# Reading an interface one substitution at a time: a nanobody on a Streptomyces inhibitor-family protein

## The starting design and how it sits

Our target is a peptidase inhibitor family I36 protein from Streptomyces, and our binder is a nanobody. Nobody has measured binding here: every structure and every outcome in this talk is computed by a structure prediction model.

The target sequence: MRFRRTVGAAGAALAVAATTLTLAPSASAAKADCPRGYVCVWDTPSFEGEPTRMSQGDIETNLTSNTGIRIYNNGVHHQNADHIWYRVTKGDGEVVEGCPHYPPDTPNYRTVSGPVTFEWARWGGEC

The starting binder: QVQLVESGGGSAQPGGSLRLSCAVSGSISGLISVGWFRQAPGKQRELVARIGRDYGDTNYADSVKGRFTISRDNGWNTVYLQSNSLKPEDSAVYYCNVRELYPGETKPYKYWGQGTQVTVSS

Folding the sequences together gives this model.
């Protein structure tokens, strides 16, 4: 079922692509990795790369990052269940919370920089 | 498991067209989206187009908007990328990608095809 002959140093060559001096994809392209109807979380303080967590419901699993996290609400209108309430704990123990709106309204994402632990994101009503 | 096989790549002249196809087989009960990515030598893999299952929402890289169109059949057995007005900058290996999310999980599974080469002469 899996590819058979792709085992080899190719993985090591991809590690050399750590010369990611090449510009990353545009923020809008990485943002597009979050399908409509989802909350998505990046383990970076930007829309770089693919989301590391996604859900049409709540996210109750922790995510630790040394650089930050970004939480994006790509949801749809649903009374009392269209804002993303979230909690992030910073390295010094400070708790950061918020409730980004679903698009096209703003803010529909939030960024917490620095060493952090994302704790949860839950669909709820207006802040 | 999901298997993906791309086809339809090849050579084109500037301004030409190619239609890429991705045959999707296996269980797709957790399918959340299908996309096309591309990678040129010395560059990172980039999203070209994506279509979400539940809302049919499409997204395109700015560099292909208005020229490329993603579509799929009703059963998600084949996903297409119609690539018009091709430019030398579109030369890359194109990969089909399927993302699945099972109930209760928040980390998506990703499946990739082997890729198909598109070469647009300069």

Numbering runs sequentially along each chain shown, so it is not a standard antibody scheme.

In the starting pose, all three CDRs touch the target. In CDR1, Ile32 packs against target Tyr38 and Met54. In CDR2, Arg50 pairs with target Asp33, Tyr55 lies against target Arg36 and Val76, and Asp57 hydrogen-bonds to the backbone of Arg36. In CDR3, Thr106 pairs backbone to backbone with target Met54, and Lys110 forms a salt bridge with target Glu50. The site is mixed: greasy patches, acidic residues and exposed backbone. Each trial changes the running best, which at first is this design.

## Trial 1: Ile32Leu + Tyr55Asn + Asp57Ala

Three binder residues change together. Ile32 touches target Tyr38 and Met54, Tyr55 covers Arg36 and Val76, and Asp57 holds the backbone of Arg36.

Upon this triple substitution, the complex is predicted to form far less readily, and the running best stays. The model gives no reliable pose, so there are no new contacts to read. Losing both the Tyr55 ring and the Asp57 acid probably costs something, but the set cannot be divided.

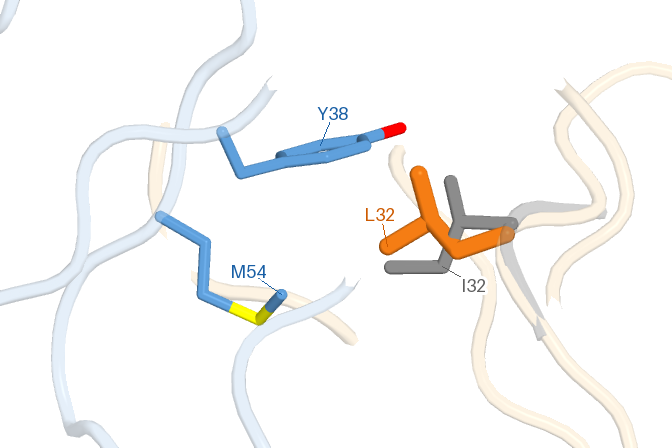
Close-up of Ile32Leu near target Tyr38 and Met54, laid onto the earlier pose, with the old side chain gray, the new one orange and the target blue. These views use one predicted model apiece and draw its polar contacts as dashes; the text goes by what most predictions agree on, which may be fewer bonds.

## Trial 2: Thr106Tyr

Here a small CDR3 residue becomes a large aromatic one. Thr106 packs on target Ile59, while its backbone pairs with that of target Met54.

Under the Thr106Tyr variant, interaction with the target is predicted to be strongly disfavoured, so the substitution is dropped. The placement is too uncertain to show what Tyr106 would touch. The old contacts alone don't explain so large a loss.

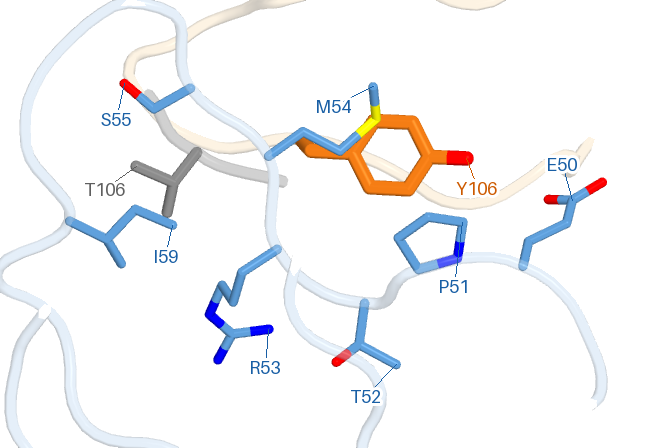
Close-up of Thr106Tyr, laid onto the earlier pose, with target residues Glu50 to Ser55 and Ile59.

## Trial 3: Arg99Lys + Leu101Ser + Lys110His

All three sit in CDR3. Arg99 hydrogen-bonds to the backbone of target Asp33, Leu101 makes only slight contact with Tyr38 and Met54, and Lys110 bridges to Glu50.

The predicted interaction between the target and this variant suffers badly, and the running best is unchanged. Again no dependable interface emerges. Histidine carries a positive charge less reliably than lysine, which may weaken the answer to Glu50, though the other two changes could matter as much.

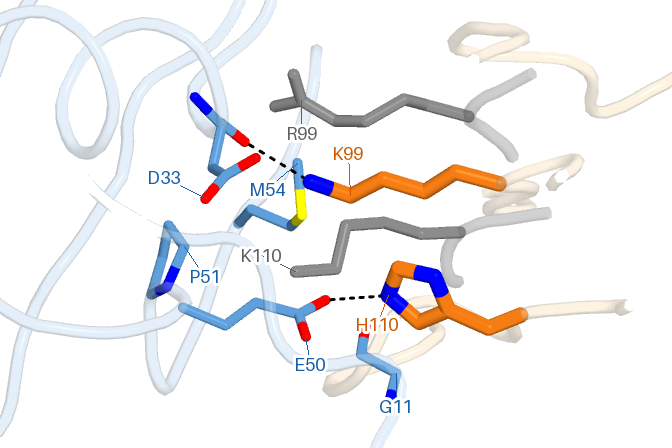
Close-up of Arg99Lys and Lys110His, with target Gly11, Asp33, Glu50, Pro51 and Met54.

## Trial 4: Asp54His + Lys107Asp + Lys110Arg

Asp54 in CDR2 hydrogen-bonds to target Gln56. Lys107 grazes Thr52 and Arg53, and Lys110 holds Glu50 through its charge.

With these substitutions, the association of this binder with the target seems, by prediction, to deteriorate sharply, and none is kept. The model cannot place the variant with confidence. Arg110 keeps the positive charge, so a lost charge there is not the explanation; the trial doesn't separate the other two.

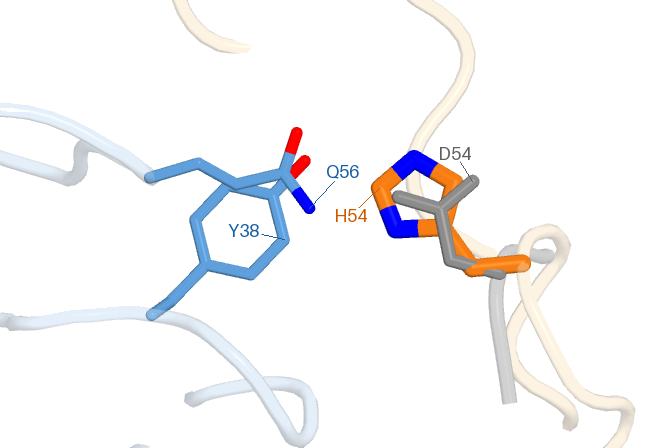
Close-up of Asp54His, laid onto the earlier pose, with target Tyr38 and Gln56.

## Trial 5: Tyr55Met

This is a single substitution in CDR2. Tyr55 packs on target Arg36 and Val76, and methionine offers a flexible, greasy chain in place of the ring.

The interface after Tyr55Met is predicted to be far less stable, and Tyr55 remains. No trustworthy pose survives for comparison. With only one residue changed, the loss belongs to this position: an aromatic ring probably suits the neighbouring arginine better than methionine does.

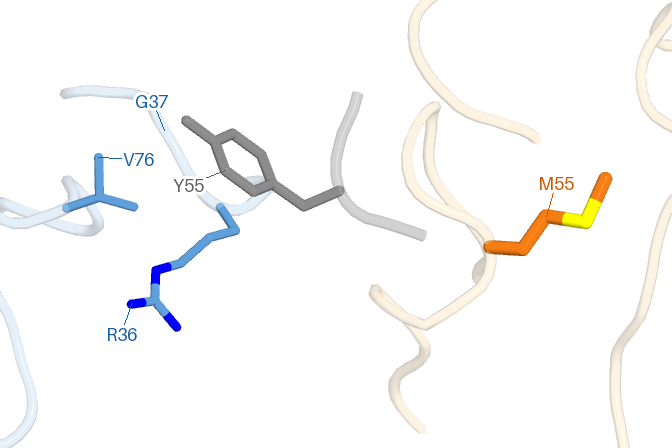
Close-up of Tyr55Met, laid onto the earlier pose, with target Arg36, Gly37 and Val76.

## Trial 6: Arg99Tyr

We return to CDR3. Arg99 reaches the backbone of target Asp33 with a hydrogen bond, and the substitution trades its positive charge for a polar aromatic ring.

Upon Arg99Tyr, the complex is predicted to form far more readily, and the variant becomes the running best. Tyr99 now both hydrogen-bonds to and packs on Asp33. The whole pose shifts, and binder Phe37 gains packing on target Ala27. Tyrosine's mix of ring and hydroxyl may suit this spot, although the shift means the benefit needn't be purely local.

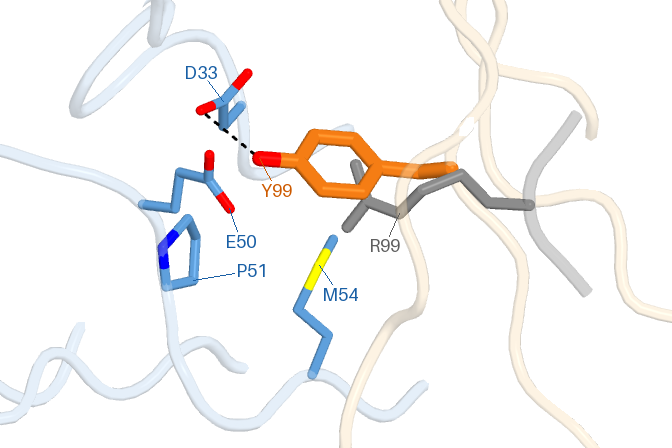
Close-up of Arg99Tyr, with target Asp33, Glu50, Pro51 and Met54.

## Trial 7: Asp57Glu + Lys110Tyr

In the running best, Asp57 still packs on target Arg36 and hydrogen-bonds to its backbone. Lys110 bridges to Glu50 and now also hydrogen-bonds to the backbone of Ala27.

Under this double variant, interaction with the target is predicted to be heavily disfavoured, and the running best holds. The new residues have no reliable placement. Glu57 keeps its charge but is longer, while Tyr110 gives up a charge facing an acid; the second looks the likelier problem, but this pair doesn't prove it.

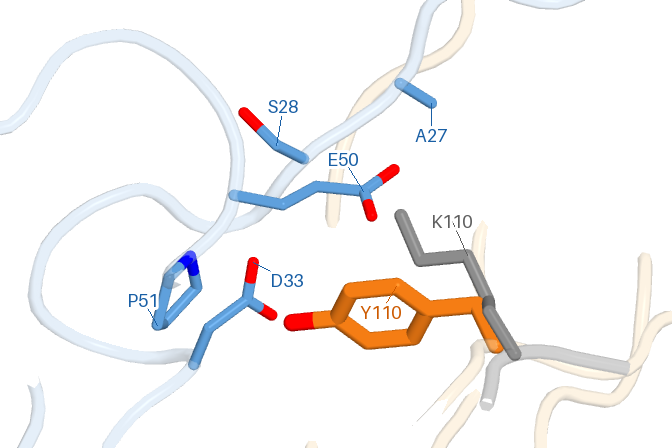
Close-up of Lys110Tyr, laid onto the earlier pose, with target Ala27, Ser28, Asp33, Glu50 and Pro51.

## Trial 8: Arg50Ser + Lys110Arg

Arg50 in CDR2 hydrogen-bonds to the backbone of target Ala32 and packs on Asp33. Lys110 has the contacts just described.

The predicted interaction between the target and this variant is about unaffected, so neither substitution is carried forward. Ser50 makes no steady contact, and Tyr99 loses its hydrogen bond to Asp33. Against that, Arg110 forms salt bridges with both Asp33 and Glu50, and Thr106 packs on Arg53. The added salt bridge may offset what goes missing.

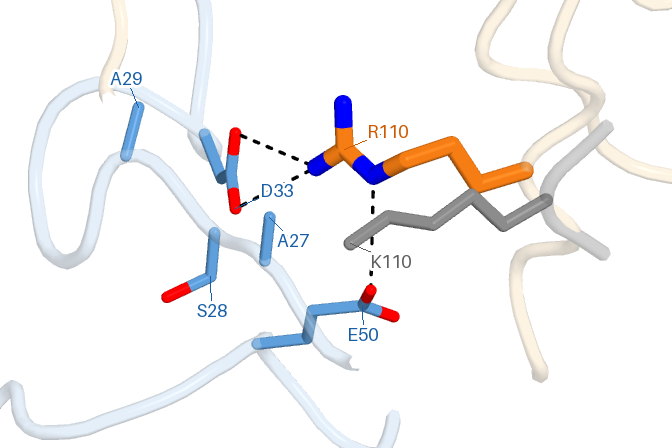
Close-up of Lys110Arg, with target Ala27, Ser28, Ala29, Asp33 and Glu50.

## Trial 9: Asp54Gly + Tyr55Asn

These are neighbours in CDR2. Asp54 hydrogen-bonds to target Gln56, and Tyr55 packs on Arg36, Gly37 and Val76.

With both substituted, the association with the target seems, in the prediction, to deteriorate greatly, and the running best stays. No clear pose remains. Gly54 has no side chain to reach Gln56 and Asn55 has no ring, so either could contribute.

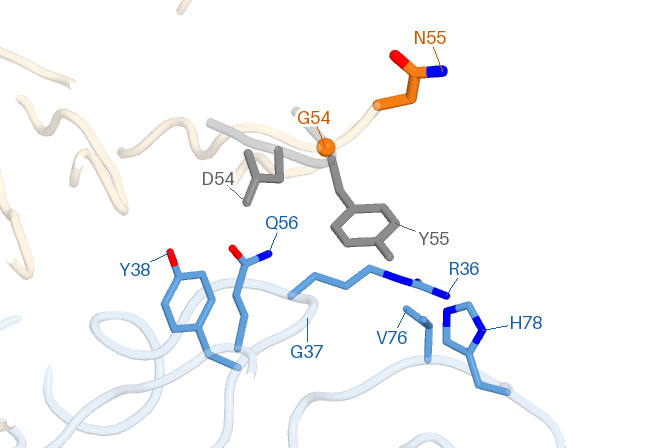
Close-up of Asp54Gly and Tyr55Asn, laid onto the earlier pose, with target Arg36, Gly37, Tyr38, Gln56, Val76 and His78.

## Trial 10: Tyr55Asn + Asp57Val + Tyr99Arg

Tyr55 covers Arg36, Gly37 and Val76, Asp57 holds the backbone of Arg36, and Tyr99 packs on and hydrogen-bonds to Asp33. The last substitution restores the starting residue.

The interface after this triple change is predicted to be far less stable, and it is set aside. The modelled contacts are not reliable enough to read. Val57 cannot make the side-chain hydrogen bond that Asp57 makes, one plausible cost among three.

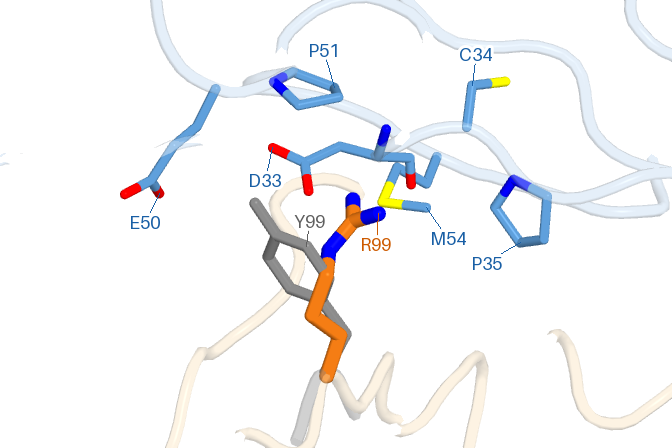
Close-up of Tyr99Arg, laid onto the earlier pose, with target Asp33, Cys34, Pro35, Glu50, Pro51 and Met54.

## Trial 11: Ile32Thr + Lys110Arg

Ile32 packs on target Pro35, Tyr38 and Met54. Lys110 bridges to Glu50 and hydrogen-bonds to the backbone of Ala27.

Upon this pair of substitutions, the complex is predicted to form more readily, and both enter the running best. Thr32 keeps Tyr38 and Met54 but lets go of Pro35. Arg110 bridges to both Asp33 and Glu50, Leu101 packs on Met54, and Thr106 on Arg53, while Tyr99 loses its hydrogen bond to Asp33. Arginine's reach to two acids is a likely help, but the pair shares the credit.

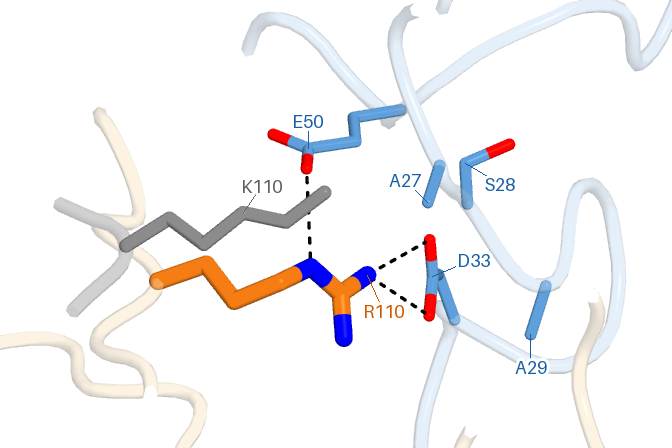
Close-up of Lys110Arg, with target Ala27, Ser28, Ala29, Asp33 and Glu50.

## Trial 12: Thr32Tyr + Asp57Trp + Tyr99Asn

Thr32 touches Tyr38 and Met54, Asp57 engages Arg36 and its backbone, and Tyr99 packs on Asp33 and Met54.

Under this variant, interaction with the target is predicted to be strongly disfavoured, and the running best is kept. The pose dissolves into uncertainty. Trp57 brings bulk and loses the acid, while Asn99 loses a ring; the trial can't rank them.

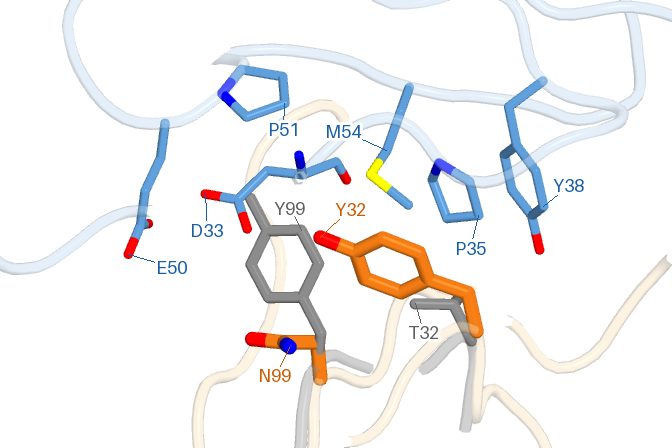
Close-up of Thr32Tyr and Tyr99Asn, laid onto the earlier pose, with target Asp33, Pro35, Tyr38, Glu50, Pro51 and Met54.

## Trial 13: Tyr55Asn + Arg110Asp

Tyr55 packs on Arg36, Gly37 and Val76. Arg110 bridges to Asp33 and Glu50.

The predicted interaction between the target and this variant suffers severely, and neither substitution is kept. There is no firm pose to inspect. Asp110 would set a negative charge near two others, so repulsion is a fair inference, with the lost Tyr55 ring a second candidate.

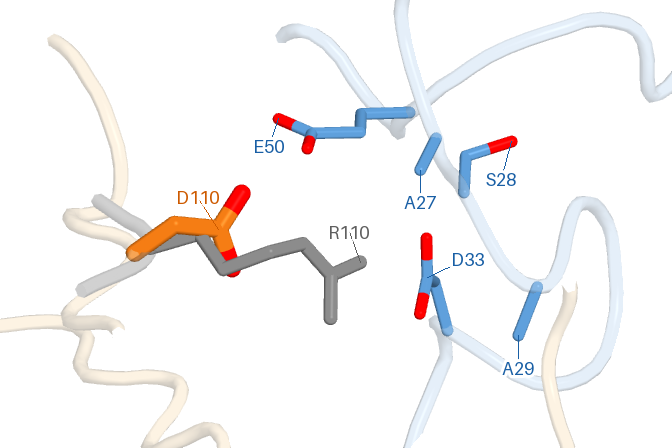
Close-up of Arg110Asp, laid onto the earlier pose, with target Ala27, Ser28, Ala29, Asp33 and Glu50.

## Trial 14: Arg110Tyr

Now position 110 changes alone, replacing the arginine that bridges to Asp33 and Glu50.

With Arg110Tyr, the association with the target seems, by prediction, to deteriorate markedly, and Arg110 stays. The pose shifts and Tyr110 finds no steady contact. Thr32 loses Met54, and Arg50 loses both its packing on Ala32 and its hydrogen bond to that residue's backbone. A neutral ring cannot replace the charge pairing, which probably explains much of the loss.

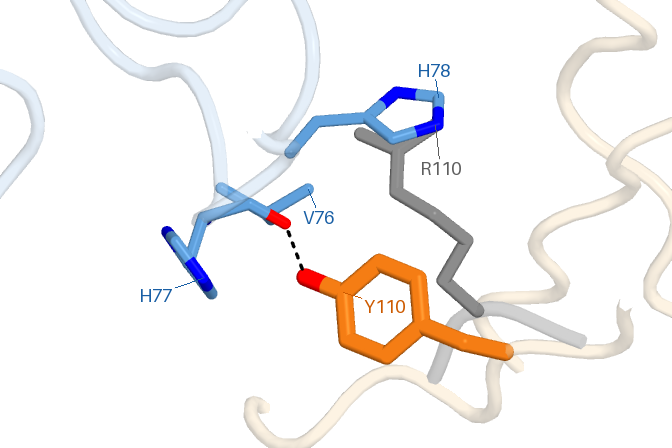
Close-up of Arg110Tyr, with the old binder laid onto the new pose and target Val76, His77 and His78 drawn.

## Trial 15: Thr32Ile + Asn59Val + Thr106Tyr

Thr32 packs on Tyr38 and Met54, and Asn59 on Ala32. Thr106 packs on Arg53 and Ile59 and pairs backbone to backbone with Met54.

The interface after these substitutions is predicted to be more stable, and all three join the running best. Ile32 regains Pro35, and Val59 stays on Ala32. Tyr106 keeps the backbone pairing, packs on Arg53, Ser55, Ile59, Glu60 and Thr61, and hydrogen-bonds to the backbone of Glu60. Elsewhere, Arg50 trades Ala32 packing for Pro35, and Tyr99 hydrogen-bonds to Glu50. The larger Tyr106 surface probably helps, yet the same residue fared badly alone in trial 2, so its value seems to depend on the surrounding design.

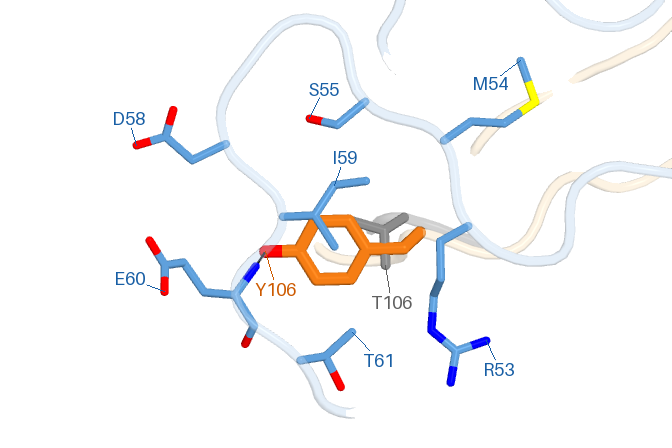
Close-up of Thr106Tyr, with target Arg53, Met54, Ser55, Asp58, Ile59, Glu60 and Thr61.

## The final design

The last running best is the overall best, predicted to be far better than the start. It differs by Asn59Val, Arg99Tyr, Thr106Tyr and Lys110Arg; position 32 is isoleucine again.

The final binder: QVQLVESGGGSAQPGGSLRLSCAVSGSISGLISVGWFRQAPGKQRELVARIGRDYGDTVYADSVKGRFTISRDNGWNTVYLQSNSLKPEDSAVYYCNVYELYPGEYKPYRYWGQGTQVTVSS

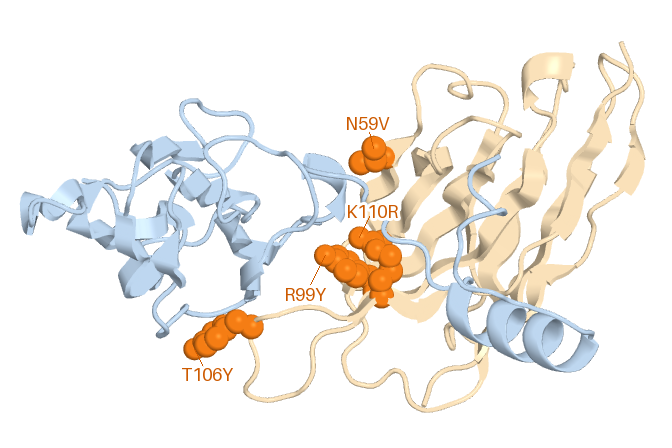
The whole final complex, with the target pale blue, the binder pale orange and the side chains that differ from the start as orange spheres.

## What this target wants from a binder

The predictions favor a positive charge at binder position 110, facing target Asp33 and Glu50. Tyrosine there fails alone; histidine and aspartate appear only in losing sets. Arginine appears in both gains and losses, so it is no guarantee.

At 55, they favor tyrosine against Arg36, Gly37 and Val76. Methionine fails alone, and asparagine fails in every combination tried. At 99, tyrosine is the best-supported choice, having improved the starting design by itself; lysine, asparagine and a return to arginine occur only in losing sets.

Aspartate at 57 and 54 looks worth keeping, for Arg36's backbone and Gln56 respectively, although no trial isolates either. Position 32 accepts isoleucine or threonine beside Tyr38 and Met54, while leucine and tyrosine remain unproven. Tyrosine at 106 can cover a broad patch, but only in a suitable context, and the share owed to valine at 59 is unknown.

Above all, avoid stripping the ring from 55 or the positive charge from 110.